The site considered here, on a PF11213 family protein from Bacillota, poses a problem of mixed chemistry. A helical stretch interleaves methionine and leucine with arginine, while the neighbouring strands and loops carry acidic side chains. A binder must cover the nonpolar surface while accommodating charges of both signs.

Target sequence: MKELIIDRFEEGYVVCETPEGQFDALPRKNLPPEAEEGSVLLVQDDGTIMVDIDKTLRRRAANMYRLKNMLCKRKEQ

Starting nanobody (VHH) sequence: QVQLQESGGGSVQPGGSLTLSCAASGYNFWVILTGWFRQAPGKENEGVAAIMGHKAEETYADSVKGRFTISRDNAKDTVYLRMNSLKPEDTAIYYCASYSEKMMNWEWDMYWGQGTQVTVSS

Folding the sequences together gives this model.
Amino acid sequence: MKELIIDRFEEGYVVCETPEGQFDALPRKNLPPEAEEGSVLLVQDDGTIMVDIDKTLRRRAANMYRLKNMLCKRKEQ
Amino acid sequence: QVQLQESGGGSVQPGGSLTLSCAASGYNFWVILTGWFRQAPGKENEGVAAIMGHKAEETYADSVKGRFTISRDNAKDTVYLRMNSLKPEDTAIYYCASYSEKMMNWEWDMYWGQGTQVTVSS
Repeated sequence: MKELIIDRFEEGYVVCETPEGQFDALPRKNLPPEAEEGSVLLVQDDGTIMVDIDKTLRRRAANMYRLKNMLCKRKEQ
Repeated sequence: QVQLQESGGGSVQPGGSLTLSCAASGYNFWVILTGWFRQAPGKENEGVAAIMGHKAEETYADSVKGRFTISRDNAKDTVYLRMNSLKPEDTAIYYCASYSEKMMNWEWDMYWGQGTQVTVSS
């Protein structure tokens, strides 16, 4: 089982980031309908693609919190 | 690691416009957030605007709302800050910063660029 994060949608395919920091392309038609930018995908050993909805939502909530606090960060010298 | 390179700074007259760019490069990281910060001489560093890497959500400091627009182009790994209606008080070194996650392991680090000078003067 392999985890990917959707980076962006292109014509006919989706670009995903791998755990190794590389990019893969997957056919858009093979994605579940709920897939969107930032979704965590699970690719099964048989090639089935699912969205890890729970992990996607937890990451989104954490990142929204970070966005609200981003402007308070300071550059260290 | 994530490396950030700012560009687009320069000098303009009050009321002018500039667009800054922040190009990200590196490996083993997901860029979660990118932000622009600035530091004027004799002042503390302040946040200007920030945007999420994988969702169209952004925030702005009150002092720039309506004048500055942050945007991103993930195909180029680049975040932009379009600055309109510039004022002398916008004069500063502008830094971009990335809040990035290392390989989905829940470790997050903040990476900073070297800065680009923006000068607004009569």

All structures and binding outcomes here are computed, with no affinity measurement behind them. Numbering is sequential along each chain rather than by an antibody convention, and every substitution is in the binder.

## Variant 1: A56P

The complex between the target and the A56P variant is predicted to bind more tightly than the starting design. In CDR2, A56 has no steady contact, and proline only grazes target E37. Its neighbour K55, however, gains packing against target E36 and backbone hydrogen bonds to E37 and R60, although binder W30 loses its hydrogen bond to target E17. Proline restricts the backbone and may hold the loop in a useful shape. This variant becomes the running best.

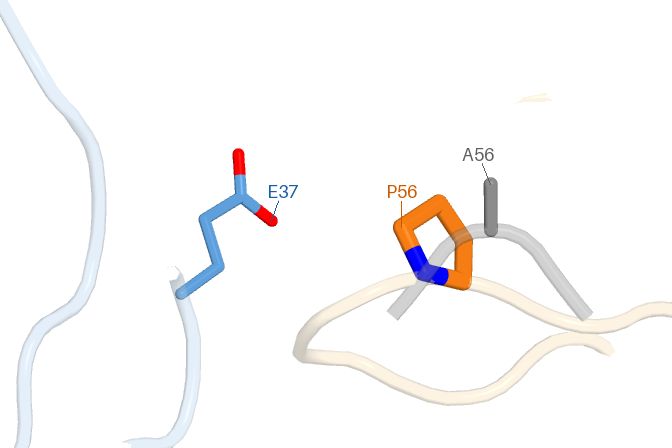
A56P near target E37, with the old side chain gray, the new one orange and target residues blue. Only one of the repeated predictions is pictured each time, with dashes for its possible hydrogen bonds; the discussion ignores those that don't recur across predictions.

## Variant 2: I32M/E58D/T59I

With I32M/E58D/T59I in place, the binder roughly matches the running best in predicted binding. CDR1 position 32 loses its packing on target N63. In CDR2, D58 still only brushes target L67, and I59 covers L67 and L71 as threonine does. New contacts elsewhere, to target L71 and K73, may offset the loss. The substitutions are not kept.

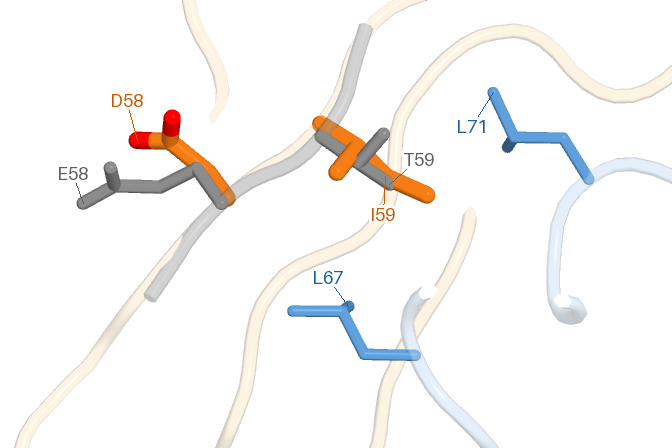
T59I and E58D beside target L67 and L71.

## Variant 3: W30D/A50G/M52D

Assessed as a set, W30D/A50G/M52D is predicted to underperform the running best by far, and yields no reliable pose. In the running best, CDR1 W30 lies against target I5, E17, T18 and R59, while CDR2 A50 meets M70 and M52 meets N63, M64 and L67. Each substitution removes nonpolar surface, and D30 would bring like charge near target E17. Either effect could contribute, and the set is dropped.

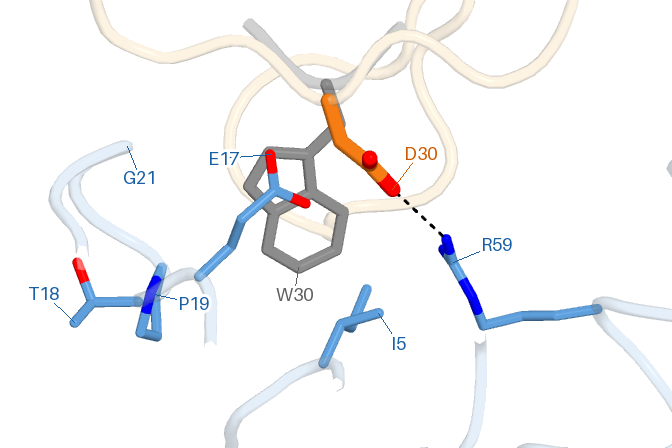
W30D with target I5, E17, T18, P19 and R59.

## Variant 4: H54Q/E58P

If the binder undergoes H54Q/E58P, its complex is expected to form far less readily. CDR2 H54 hydrogen-bonds to target D7 and rests on D7 and G38, whereas binder E58 scarcely reaches the target. Glutamine may fit poorly, or proline may distort the backbone; without a dependable pose, the cause stays open. Neither is retained.

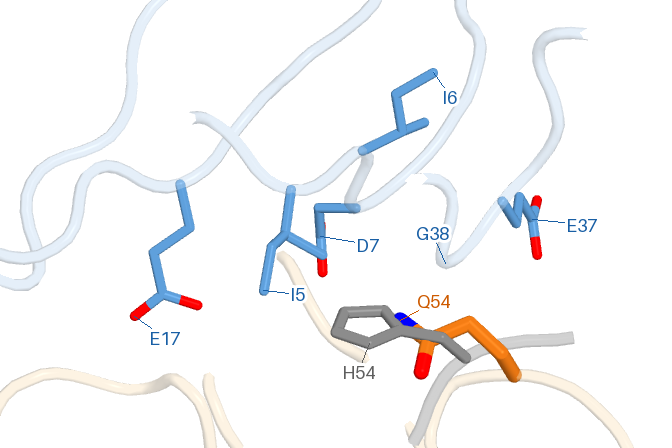
H54Q with target D7, E37 and G38.

## Variant 5: I32S/G35M/H54K

Carrying I32S/G35M/H54K, the modelled complex appears far less stable than the running best, and its geometry is uncertain. Serine shortens the side chain that meets target N63, methionine adds bulk where G35 skirts target M70, and lysine replaces the ring at target D7. Any potential attraction between lysine and aspartate does not rescue the set, which is discarded.

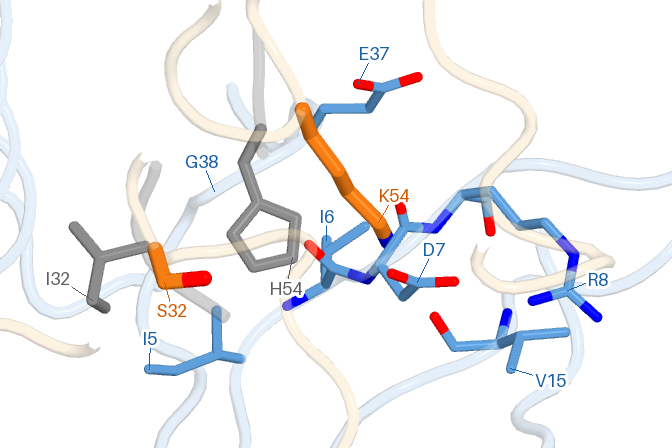
H54K and I32S laid onto the earlier design's pose, with target D7, R8, E37 and G38.

## Variant 6: G35T/H54R

The binder is changed by G35T/H54R. What follows for predicted binding is severe impairment, with no trustworthy placement. Again a positive charge facing target D7 accompanies a larger residue at binder position 35. Crowding at either position is plausible, but the two cannot be separated, and the running best stands.

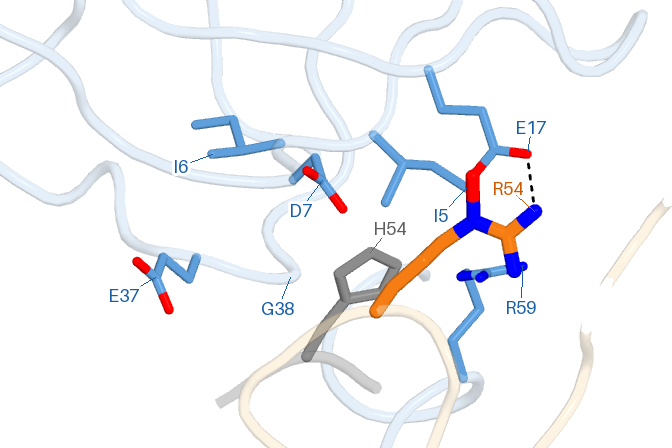
H54R with target D7, E17, E37 and R59.

## Variant 7: I51L/P56L/N105L

The I51L/P56L/N105L variant is predicted to bind less tightly than the running best. CDR2 I51 and P56 make only marginal contact, with target L67 and E37 respectively, and CDR3 N105 makes no steady contact. The variant cannot be placed with confidence and is set aside. Direct contacts explain little, though losing proline may loosen CDR2.

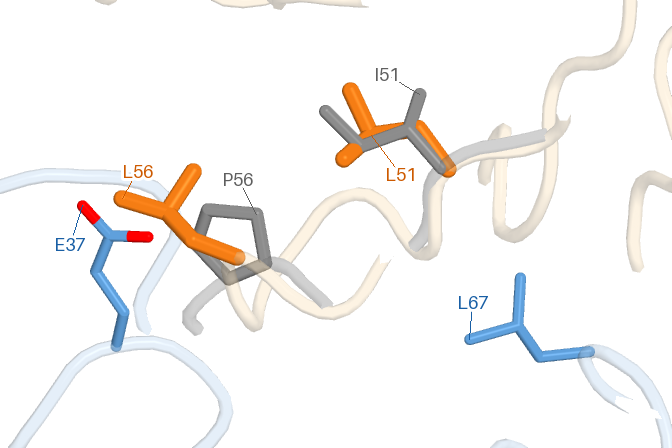
I51L and P56L laid onto the earlier design's pose, with target E37 and L67.

## Variant 8: A50Y/Y99F

With A50Y/Y99F in place, the binder falls far below the running best in predicted binding and has no well-defined pose. Tyrosine may be too large where A50 meets target M70. Phenylalanine keeps the ring that CDR3 Y99 lays against target R66 and M70, but lacks its hydroxyl. Neither is tested alone, and neither is kept.

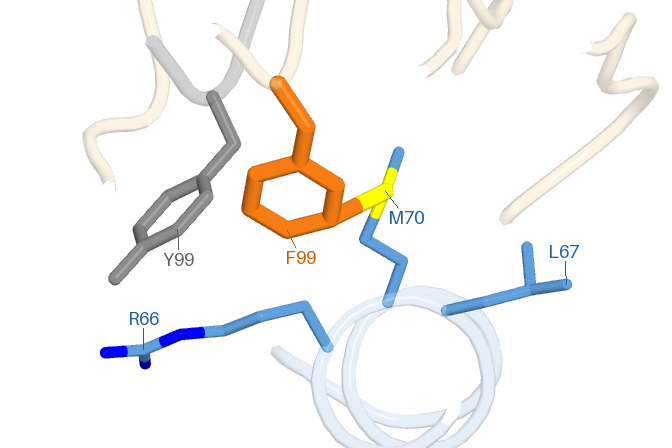
Y99F with target R66, L67 and M70.

## Variant 9: M110R

Assessed alone, M110R is predicted to underperform the running best. CDR3 M110 lies against target M70 and K73, whereas arginine finds no steady partner, and framework F37 also loses contact with target K73. A positive charge probably suits neither the methionine surface nor the nearby lysine. M110 stays.

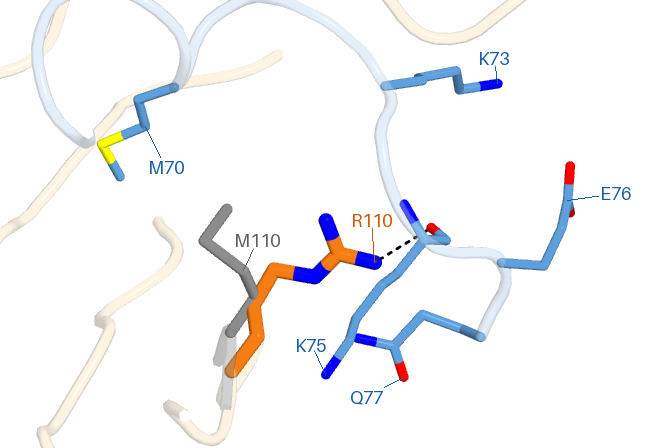
M110R with target M70, K73 and K75.

## Variant 10: W30R/H54N

If the binder undergoes W30R/H54N, its complex is expected to form less readily. The pair removes the tryptophan ring from target I5 and E17 and the histidine ring from D7 and G38. Arginine could pair with target E17, but no reliable pose emerges to show this. The pair is not adopted.

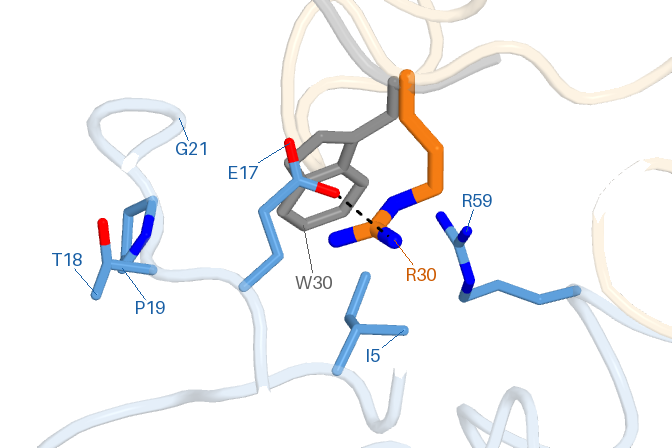
W30R with target I5, E17, T18 and R59.

## Variant 11: H54L

Carrying H54L, the modelled complex appears less stable than the running best, and its arrangement is unresolved. Leucine cannot reproduce the histidine side chain's hydrogen bond to target D7, which may matter in this version of the loop. H54 remains.

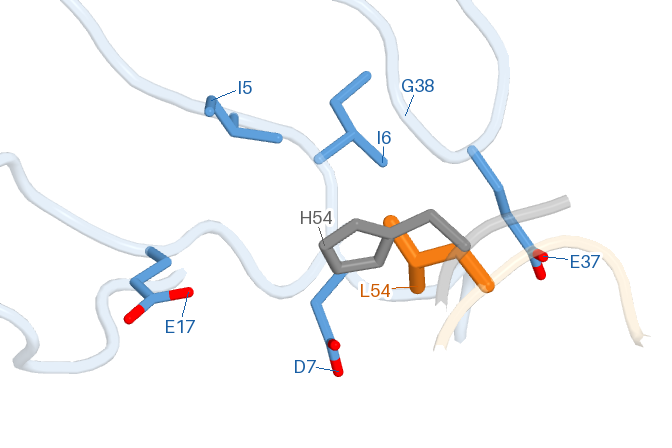
H54L with target D7, E37 and G38.

## Variant 12: G53M

The binder is changed by G53M. What follows for predicted binding is enhancement. G53 has no steady contact, and methionine only skims target E37. Binder G47 gains a backbone hydrogen bond with target L71, while binder M52, H54 and N74 lose contacts with target L67, G38 and D7, respectively. These shifts do not readily explain the gain; replacing glycine may stiffen CDR2. This becomes the running best.

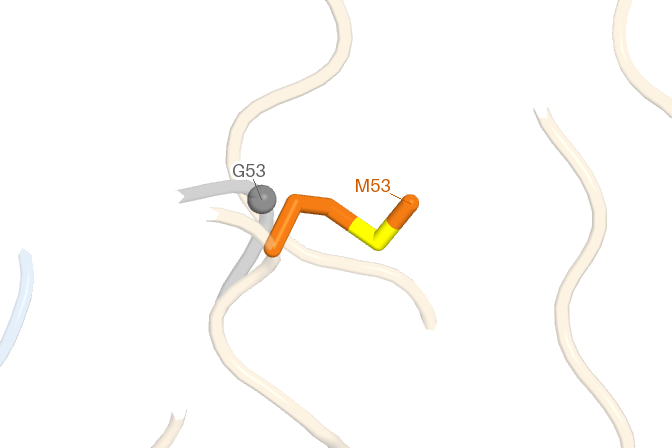
G53M, with no target residue close enough to be drawn.

## Variant 13: T34M/K55G

The complex with the T34M/K55G variant is predicted to bind far less tightly than the running best. CDR1 position 34 only brushes target M70 with either side chain. K55, by contrast, forms a salt bridge with target E36, packs on E36 and R60, and makes backbone hydrogen bonds to E37 and R60. Glycine keeps none of these, and the pair is discarded.

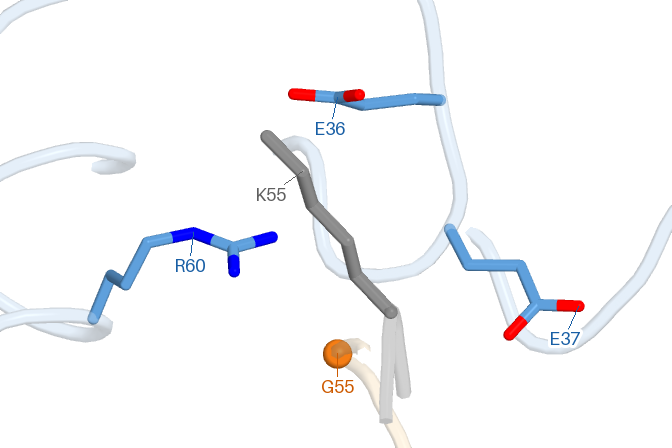
K55G, from T34M/K55G, with target E36, E37 and R60.

## Variant 14: K55G

With K55G alone in place, the binder again underperforms the running best by a large predicted margin, so T34M is not needed for the loss. Glycine merely grazes target E37, and binder E57 loses its salt bridge to target R60. Extra contacts by binder W30 do not compensate. Lysine is retained, and probably anchors the loop despite the like charge of target R60.

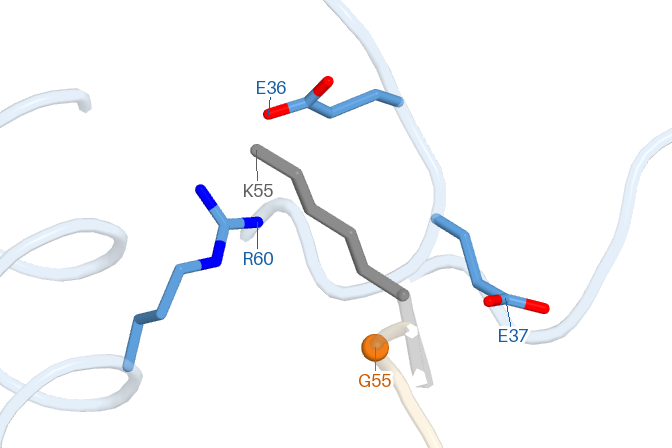
K55G alone, with target E36, E37 and R60.

## Variant 15: W30R/H54L/W108E

Assessed together, W30R/H54L/W108E is predicted to outperform the running best. R30 preserves packing on target I5 and E17 and turns a hydrogen bond to E17 into a salt bridge, although it approaches positive R59. L54 gives up hydrogen bonds to target D7 and R60 but lies against D7, E37 and G38. In CDR3, E108 replaces tryptophan's packing on target R66 with a salt bridge.

W30R and H54L each appeared in weaker variants, so the accompanying substitutions or the presence of M53 presumably matter. No single change can be credited, and all three enter the running best.

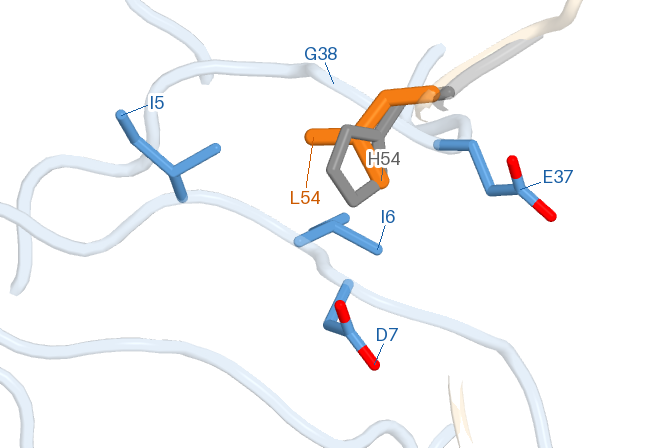
H54L, from W30R/H54L/W108E, with target D7, E37 and G38.

## Variant 16: M52L/Y99W

If the binder undergoes M52L/Y99W, its complex is expected to form more readily. L52 keeps methionine's packing on target N63 and M64. W99 stays against target R66 but loses tyrosine's hydrogen bond to it. Binder R30 gains a hydrogen bond to the backbone of target T18, while binder M103 and W106 lose contacts. The broader ring may favor a cation–π interaction, although the contacts alone do not explain the gain. Both are carried forward.

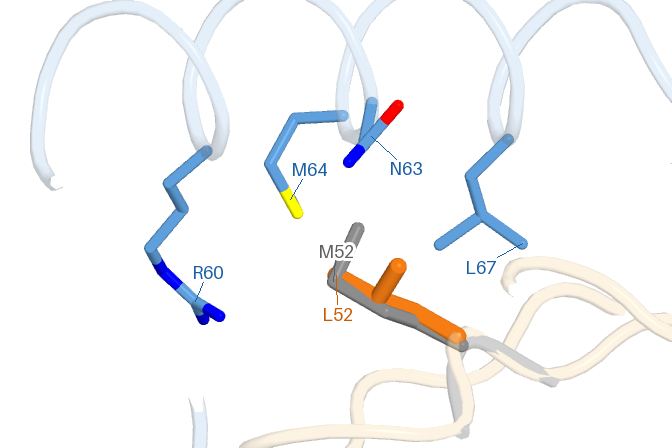
M52L with target R60, N63, M64 and L67.

## The resulting design

The overall best combines W30R, M52L, G53M, H54L, A56P, Y99W and W108E. Its interface is modelled with confidence, and its predicted binding far exceeds that of the start.

Final sequence: QVQLQESGGGSVQPGGSLTLSCAASGYNFRVILTGWFRQAPGKENEGVAAILMLKPEETYADSVKGRFTISRDNAKDTVYLRMNSLKPEDTAIYYCASWSEKMMNWEEDMYWGQGTQVTVSS

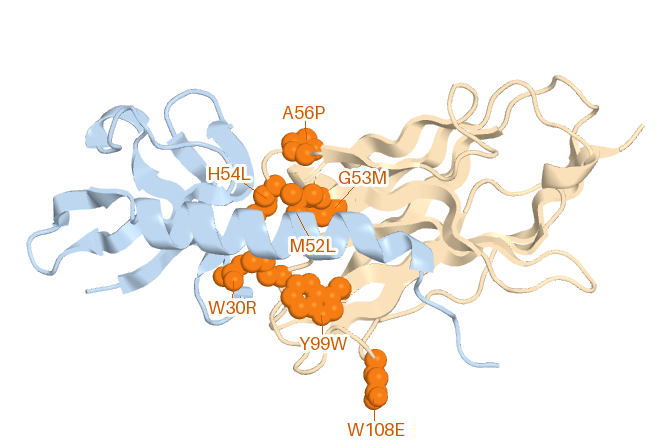
The final complex, with the target pale blue, the binder pale orange and side chains that differ from the start as orange spheres.

The predictions favor nonpolar cover along the target's helical M64, L67, M70 and L71, supplied by binder L33, F37, A50, L52 and M110, with threonine or isoleucine at 59. They also favor an aromatic ring at binder 99 against target R66.

Around this core, they favor complementary charges: binder K55, R30 and R72 face target E36, E17 and E37, while binder E57 and E101 face target R60 and R59. The E108 salt bridge is less certain, as it is not among the final model's contacts. Within CDR2, proline at 56 and methionine at 53 help despite little direct contact, whereas leucine at 54 depends on context.

The clearest changes to avoid are glycine at binder 55 and arginine at 110. Aspartate at 30 or 52, larger residues at 35, glycine or tyrosine at 50, and polar replacements at 54 are also disfavored, though only on evidence from combined substitutions.